Antibody variants against PqqD

The target is coenzyme PQQ synthesis protein D (PqqD) from Anaeroplasma, possibly a single domain of it: MPLKDNFIFKEVQEEYMIVPLFNGNVNMSKVFNLNETGAFIIKKLKEKDDIEYVVDEMFKEYDADKELLRSDIKAFIEELKKRGFYE

The starting antibody Fv, numbered sequentially along each chain, is: VH: QVQLQESGPGLVKPSQTLSLSCTVSGGSIIRLPLLWSWIRQYPGKGLEWIGYIYISDRINYNPSLKSRITISQHTSENQFSLKLNSVTVADTAVYYCARVDHAGFGDSGFDIWGQGTMVTVSS VL: QSVLTQPPSASGSPGQSVTISCTGTSSDVVQFSFVSWYQHHPGKAPKLIISEDSKRPSGVPDRFSGSKSGNTASLTVSGLQAEDEAEYYCSSALGSRGWVFGGGTKLTVL

Structure prediction before any mutation:
Amino acid sequence: MPLKDNFIFKEVQEEYMIVPLFNGNVNMSKVFNLNETGAFIIKKLKEKDDIEYVVDEMFKEYDADKELLRSDIKAFIEELKKRGFYE
Amino acid sequence: QVQLQESGPGLVKPSQTLSLSCTVSGGSIIRLPLLWSWIRQYPGKGLEWIGYIYISDRINYNPSLKSRITISQHTSENQFSLKLNSVTVADTAVYYCARVDHAGFGDSGFDIWGQGTMVTVSS
Amino acid sequence: QSVLTQPPSASGSPGQSVTISCTGTSSDVVQFSFVSWYQHHPGKAPKLIISEDSKRPSGVPDRFSGSKSGNTASLTVSGLQAEDEAEYYCSSALGSRGWVFGGGTKLTVL
Repeated sequence: MPLKDNFIFKEVQEEYMIVPLFNGNVNMSKVFNLNETGAFIIKKLKEKDDIEYVVDEMFKEYDADKELLRSDIKAFIEELKKRGFYE
Repeated sequence: QVQLQESGPGLVKPSQTLSLSCTVSGGSIIRLPLLWSWIRQYPGKGLEWIGYIYISDRINYNPSLKSRITISQHTSENQFSLKLNSVTVADTAVYYCARVDHAGFGDSGFDIWGQGTMVTVSS
Repeated sequence: QSVLTQPPSASGSPGQSVTISCTGTSSDVVQFSFVSWYQHHPGKAPKLIISEDSKRPSGVPDRFSGSKSGNTASLTVSGLQAEDEAEYYCSSALGSRGWVFGGGTKLTVL
């Protein structure tokens, strides 16, 4: 599964964040805030590691063209890769 | 290249509604990672975040201004707007529209700004 | 109340280094939040020069650097040039509460 387990996804009252794990321990000094759409993508990737699944689920929630959604989801996955959270 | 341009009246009377528009060129405003924000700068002072709007009309407003703010998307014109009700002279400022683009991360900063528009609230 | 404090002014001669500080009144403003820095020349749009504490956007010269220690973020401008004369603002992301900005620092090149 390309989505790694080196972080915790945390949701507290409409706040969404990625908390990295360093040697299995929480690193609170490197918390990454997410907006609602980034959080949605992570939740769906955890359900099924399939970009088209995520696209279809986002299309149900967001009033946007499916091709634009696909492009933006791929871009978010590239940002996850750059930060070491995806394959 | 994506560019932002503010437009609206430069003079507004007290108790009226301030209405501003931001036209986005070079890219669509309907994108998952994009937050479309309003920020103002008081004369001779610092900056204040007013609020943002993003995909499917989702909004977030500065709590200190929340009761007076409406931010809207106008997707057919590739624009977003600010309405600020019941203005006073304290609302005199340069108003900027600005974008955050971080592919879903909410803390990267404002990477594109408009040139700003001066709004004076005066009788 | 979460506030970012910057010195109102700073100065340096061409070729020198200048550091501008940005200190938060509470730990959730700087220590546990990302800081961004903006350069603002009068009459122009503000420009993002540092994001996520220390990252330079494409096109920003490497003589601009950002760092953070505890509850203080710092912007360093090395090899100071005349065009660096501008106002500089720090900002901290507050999650659902949005952003807070410092009061700005006017950098003068002597």

All the structures and binding outcomes here are computational predictions, and none has been measured.

1. We begin with VH Arg58Ala + Phe105Trp + Gly106Glu. In the starting design, our template, Arg58 forms a salt bridge with target Glu36 and leans on Tyr62. Phe105 sits against a largely hydrophobic target patch that includes Ile18, Phe32, Leu34 and Phe76, and Gly106 makes a backbone-to-backbone hydrogen bond with target Asn33. For this variant, predicted binding deteriorates sharply. No reliable pose emerges, so we have no new contacts to inspect. A lost salt bridge, a bulkier ring or a less flexible CDR-H3 could each be responsible. We keep the template.

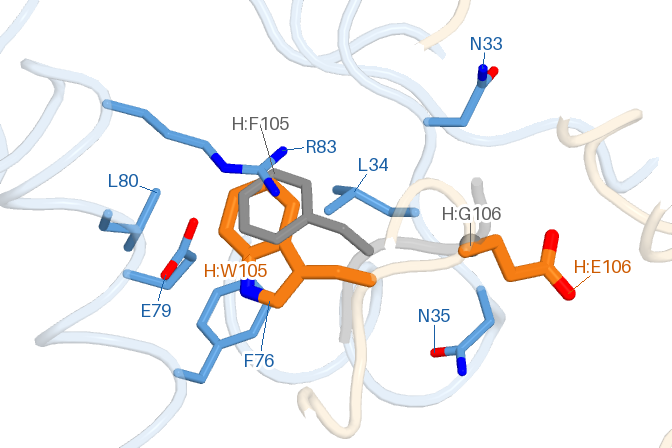
VH Phe105Trp + Gly106Glu near target Asn33, Leu34, Phe76 and Arg83, with old side chains in gray, new ones in orange and target residues in blue. Only one of the repeated predictions is pictured each time, with dashes for its possible hydrogen bonds; the text follows the consensus of the predictions, so the two can differ.

2. Next comes VH Phe105Leu + VL Phe32Tyr. VH Phe105 occupies that hydrophobic patch, while VL Phe32 only grazes target Met28. Following these mutations, predicted binding is enhanced. Leu105 keeps target Ile18, Phe32, Phe76 and Arg83, gives up Leu34 and Glu79, and reaches Leu80 and Phe85. VL Tyr32 rests on target Met28 and Ser29. The CDR-H3 contacts also shift: VH Gly104 and Asp107 lose their hold, while His102 now meets target Leu34 and hydrogen-bonds to the Asn33 backbone. Leucine may fit the patch better than a flat ring, although the two mutations are not separated here. This variant becomes the template.

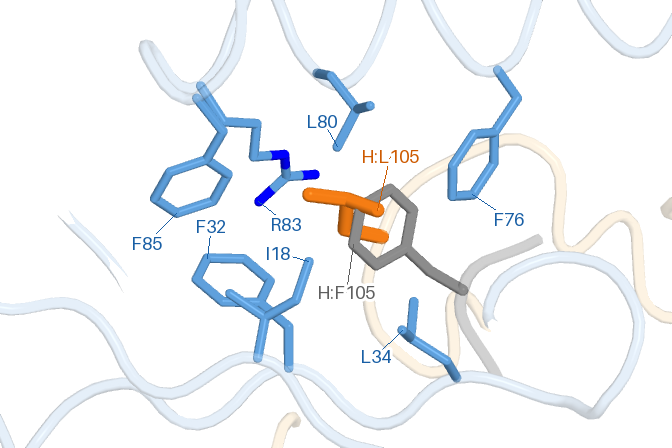
VH Phe105Leu among target Ile18, Phe32, Leu34, Phe76, Leu80 and Phe85.

3. Now take VH Ile55Met + Asp107Gln + VL Ser96Ala. Ile55 lies against target Tyr62 and Ala64, Asp107 brushes target Asn33, and Ser96 hydrogen-bonds to target Glu15 through both backbone and side chain. What is modeled here appears to leave binding about where it was. Met55 keeps Tyr62, Gln107 remains marginal, and Ala96 retains the backbone bond. Nearby, VH Tyr54 and Ser56 lose their hydrogen bonds to the target. These polar contacts may be individually modest, or losses and gains may cancel. The template stays.

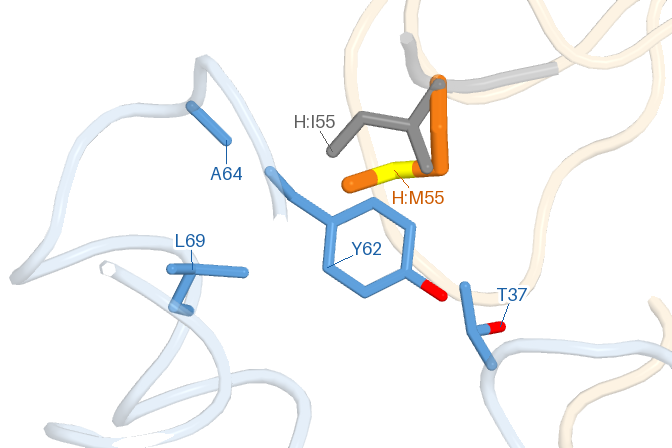
VH Ile55Met beside target Tyr62 and Ala64.

4. Consider VH Ser56Lys, in CDR-H2, where the serine hydrogen-bonds to the backbone of target Asp63. For the Ser56Lys variant, binding probably deteriorates. Lysine lies along target Tyr62 and Asp63, but it neither replaces the hydrogen bond nor forms a salt bridge. VH Arg58 also loses its salt bridge to target Glu61, and VL Ser96 its backbone bond to Glu15. A short hydroxyl side chain seems to suit this spot, and a nearby acid does not guarantee that a lysine will find a partner. We stay with serine.

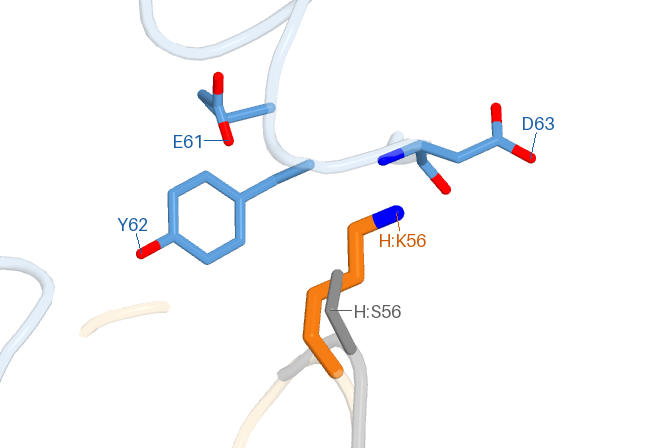
VH Ser56Lys beside target Glu61, Tyr62 and Asp63.

5. We turn to VH Leu35Phe, in CDR-H1, where the leucine makes only glancing contact with target Asn35. Following Leu35Phe, computed binding is reduced. The ring does press on Asn35, and VH Arg58 gains a hydrogen bond to target Tyr62, but VH His102 loses its bond to the Asn33 backbone. Perhaps the added bulk nudges CDR-H3 out of place, at a cost the new contacts cannot repay. Leucine is retained.

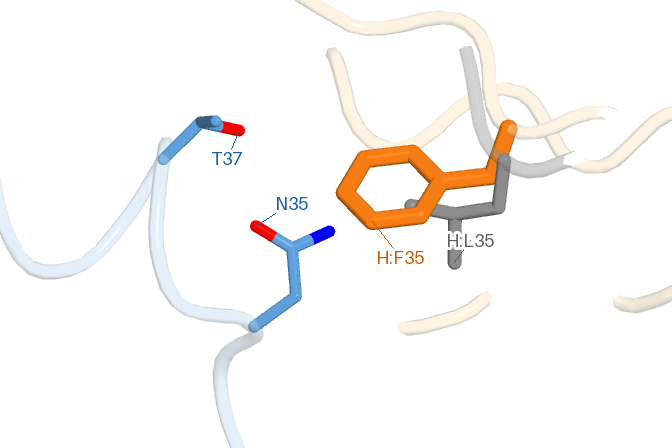
VH Leu35Phe near target Asn35 and Thr37.

6. Here we have VH Leu35Pro + VL Glu52Val. Leu35 is again at the fringe of target Asn35, and Glu52 forms a salt bridge with target Arg83. The modeled pair appears to impair binding severely, and no dependable pose is found. Valine cannot pair with arginine, and proline may distort the backbone at the base of CDR-H1. Either could explain the result, and neither is carried forward.

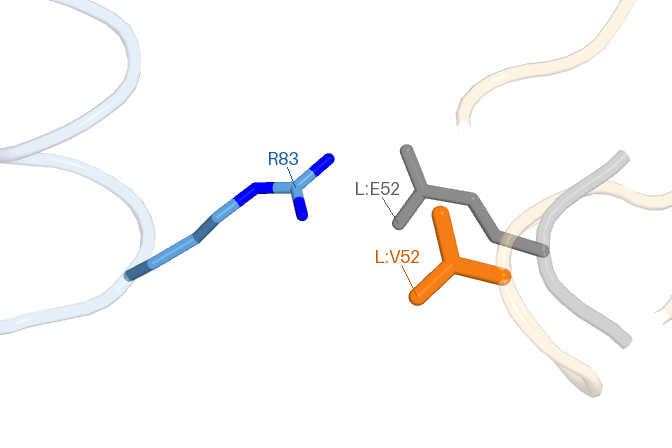
VL Glu52Val opposite target Arg83.

7. Let us look at VL Tyr32Lys, replacing the ring that rests on target Met28 and Ser29. For this variant, binding probably persists essentially unchanged. Lysine only skims those residues and target Val31, so the ring's packing seems dispensable. That hints, without proving it, that VH Leu105 mattered more in variant 2. The template keeps tyrosine.

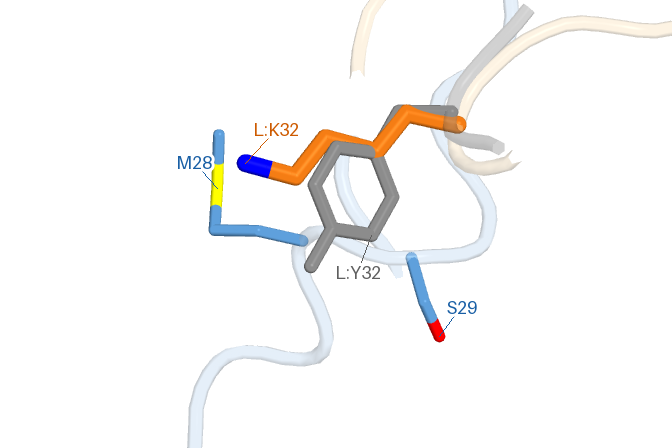
VL Tyr32Lys beside target Met28 and Ser29.

8. With VH Leu105Asp, we return to the residue nestled among target Ile18, Phe32, Phe76, Leu80, Arg83 and Phe85. Following this mutation, predicted binding is greatly reduced, and the complex no longer settles into a credible pose. Aspartate is close to leucine in shape, so polarity is the likely problem. Burying a carboxylate means stripping away its water, and the neighboring Arg83 apparently cannot compensate. Leucine stays.

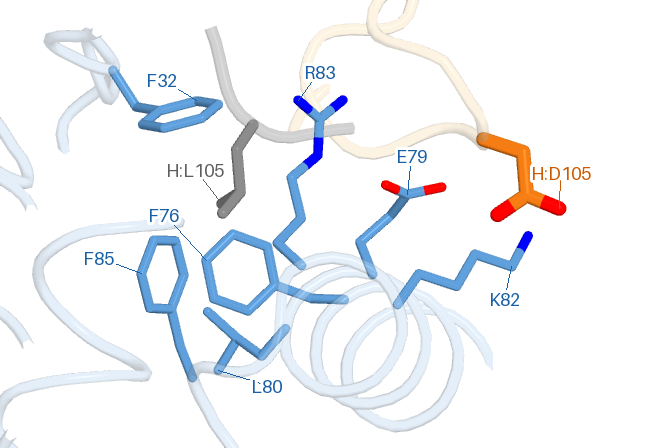
VH Leu105Asp, laid onto the template's pose, among target Phe32, Phe76, Glu79, Leu80, Arg83 and Phe85.

9. Now we combine VH His102Val + Leu105Phe + VL Arg97Tyr. His102 touches target Leu34 and hydrogen-bonds to Asn35 and the Asn33 backbone. Leu105 fills the hydrophobic patch, and Arg97 hardly reaches target Glu15. In the model, this combination appears to impair binding severely, leaving no trustworthy pose. Phe105 was compatible with a pose in the starting design, so suspicion falls partly on valine, whose side chain cannot make histidine's hydrogen bonds. We cannot apportion the blame, and the template stands.

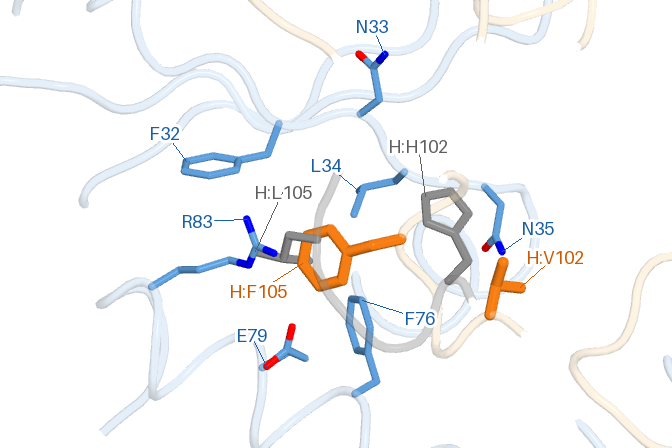
VH Leu105Phe + His102Val near target Phe32, Asn33, Leu34, Asn35 and Phe76.

10. Next is VH Ser56Thr + Leu105Ile, at the serine bonded to the target's Asp63 backbone and the leucine in the hydrophobic patch. For this variant, binding probably deteriorates. Ile105 remains in the patch, trading target Ile18 for Leu34 and Glu79, but Thr56 has no lasting contact. VH Arg58 loses target Glu61 and Tyr62, and VH His102 packs less against Asn35. Both new residues branch at the beta carbon, which may be awkward in these loops, though we cannot tell which matters. Neither is kept.

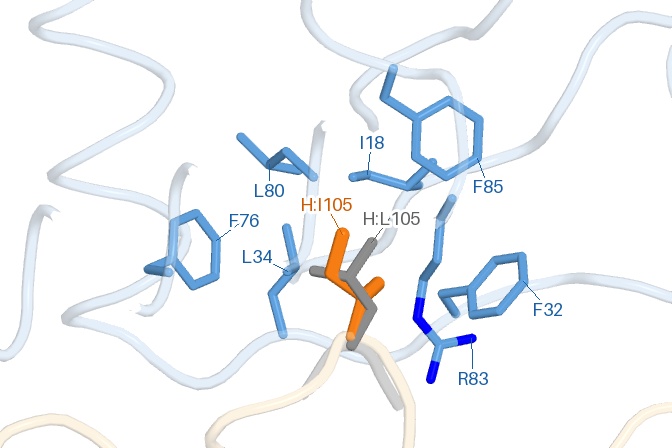
VH Leu105Ile among target Ile18, Phe32, Leu34, Phe76, Leu80 and Phe85.

11. Consider VH Ile30Val + Pro33Ser + VL Ala93Tyr. Ile30 touches target Ala64, Pro33 sits against target Asp72, and Ala93 is just within reach of target Asn33. Following these mutations, predicted binding is enhanced. Val30 and Ser33 make only faint contact, whereas Tyr93 packs against Asn33 and hydrogen-bonds to it through its own backbone. VH Tyr54 exchanges a hydrogen bond to target Glu36 for contact with Asn35. The tyrosine is a plausible source of the gain, but it is not tested alone. All three mutations enter the template.

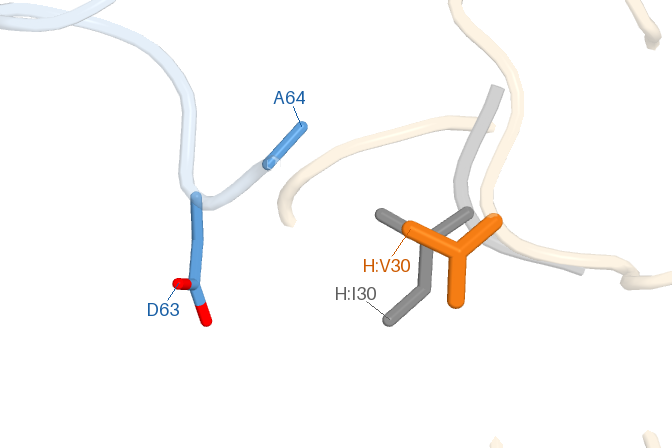
VH Ile30Val near target Asp63 and Ala64.

12. We follow with VH Ser33Phe, at a serine that scarcely touches target Asp72. This modeled mutation appears to enhance binding greatly. The ring reaches across target Thr37, Gly38, Ile41, Asp72 and Phe76, all helical residues, and VH Leu35 now settles against target Asn35. The likely explanation is that Gly38, having no side chain, leaves a hollow bordered by Ile41 and Phe76, which phenylalanine fills and serine cannot. Here the credit belongs to a single mutation, and it joins the template.

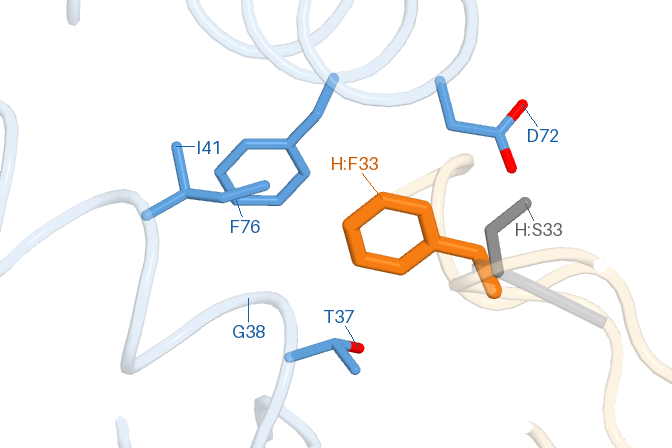
VH Ser33Phe with target Thr37, Gly38, Ile41, Asp72 and Phe76.

13. Now take VH Phe33Pro + Ser56Gly + VL Leu94Ala. Phe33 lies in that hollow, Ser56 bonds to the target's Asp63 backbone, and Leu94 has no consistent target contact. For this variant, binding probably deteriorates sharply. Pro33 touches only Asp72, neither Gly56 nor Ala94 holds the target, and VH Leu35 withdraws from target Asn35. Small packing gains at VH Val30 and VL Tyr32 do not make up for this. Given variant 12, the emptied hollow is probably the main cost, though the other mutations may add to it. The template is unchanged.

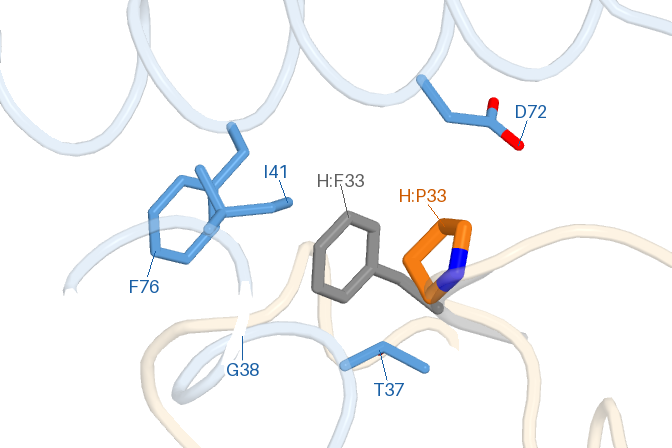
VH Phe33Pro with target Thr37, Gly38, Ile41, Asp72 and Phe76.

14. Here is VH Arg31Ser + Leu32Phe + Tyr52Glu. Arg31 lies on target Leu68 and forms a salt bridge with Asp72. Leu32 packs against target Met58 and Leu69, its backbone bonding to Thr37 and Asp72, while Tyr52 grazes target Asn35. Following these mutations, computed binding is greatly reduced. Ser31 offers Asp72 a hydrogen bond in place of the salt bridge, and Glu52 makes no stable contact. Phe32 spreads to target Tyr62, Ala64 and Leu68 but loses the backbone bond to Thr37. VH Phe33, Leu35 and Tyr54 each lose a contact as well. The larger ring may unseat the loop, and the lost charge pair or added acid may also hurt. We keep none of them.

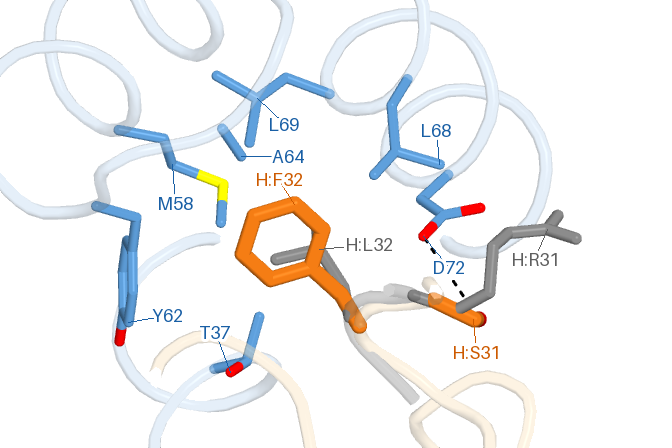
VH Leu32Phe + Arg31Ser near target Thr37, Met58, Tyr62, Leu68, Leu69 and Asp72.

15. We come to VH Arg58Glu. The arginine leans on target Tyr62 and forms salt bridges with Glu36 and Glu61. The modeled charge reversal appears to impair binding. Both bridges disappear, Glu58 sits close to the like-charged Glu36, and VH Ser56 loses its bond to the Asp63 backbone. Repulsion where there was attraction is the natural explanation, and arginine stays.

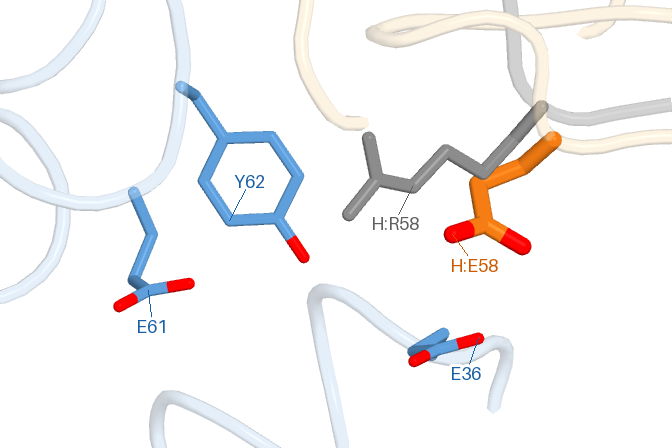
VH Arg58Glu near target Glu36, Glu61 and Tyr62.

The best design overall is variant 12, which carries VH Ile30Val + Pro33Phe + Phe105Leu and VL Phe32Tyr + Ala93Tyr. It has a confidently modeled interface and is predicted to bind far better than the starting design.

Its sequence is: VH: QVQLQESGPGLVKPSQTLSLSCTVSGGSIVRLFLLWSWIRQYPGKGLEWIGYIYISDRINYNPSLKSRITISQHTSENQFSLKLNSVTVADTAVYYCARVDHAGLGDSGFDIWGQGTMVTVSS VL: QSVLTQPPSASGSPGQSVTISCTGTSSDVVQYSFVSWYQHHPGKAPKLIISEDSKRPSGVPDRFSGSKSGNTASLTVSGLQAEDEAEYYCSSYLGSRGWVFGGGTKLTVL

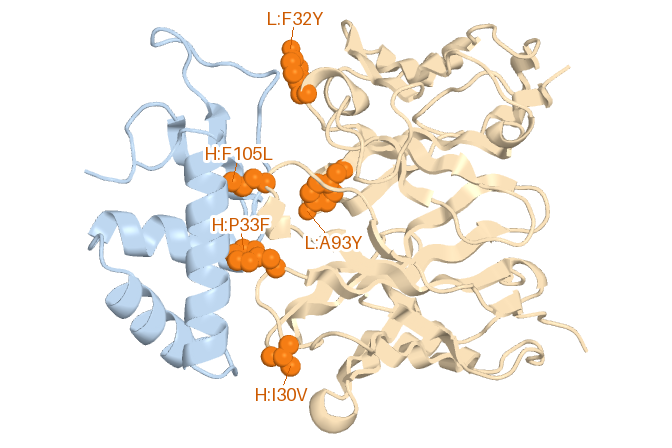
The whole final complex, with the target in pale blue, the binder in pale orange and the side chains that differ from the start as orange spheres.

So what does this target want? The predictions favor hydrophobic residues on either side of target Phe76: phenylalanine at VH 33, over Gly38 and Ile41, and leucine at VH 105, against Phe32 and Leu80. The best design also keeps VH Leu32 against target Met58 and Leu69, with its backbone hydrogen bonds intact.

Around these anchors, the predictions favor matched charges, most clearly VH Arg58 with target Glu36 and Glu61. VH Arg31 with target Asp72 and VL Glu52 with target Arg83 look worth keeping, although neither is tested alone. The same goes for VH His102 and VL Tyr93 along target Asn33 to Asn35. Serine is favored at VH 56, facing the target's Asp63 backbone, while VL 32 seems tolerant.

The predictions argue against a small residue at VH 33, an acid at VH 58 or 105, lysine at VH 56 and phenylalanine at VH 35. Extra bulk appears to pay where the target leaves room for it, and can cost more than it gains where it disturbs existing hydrogen bonds.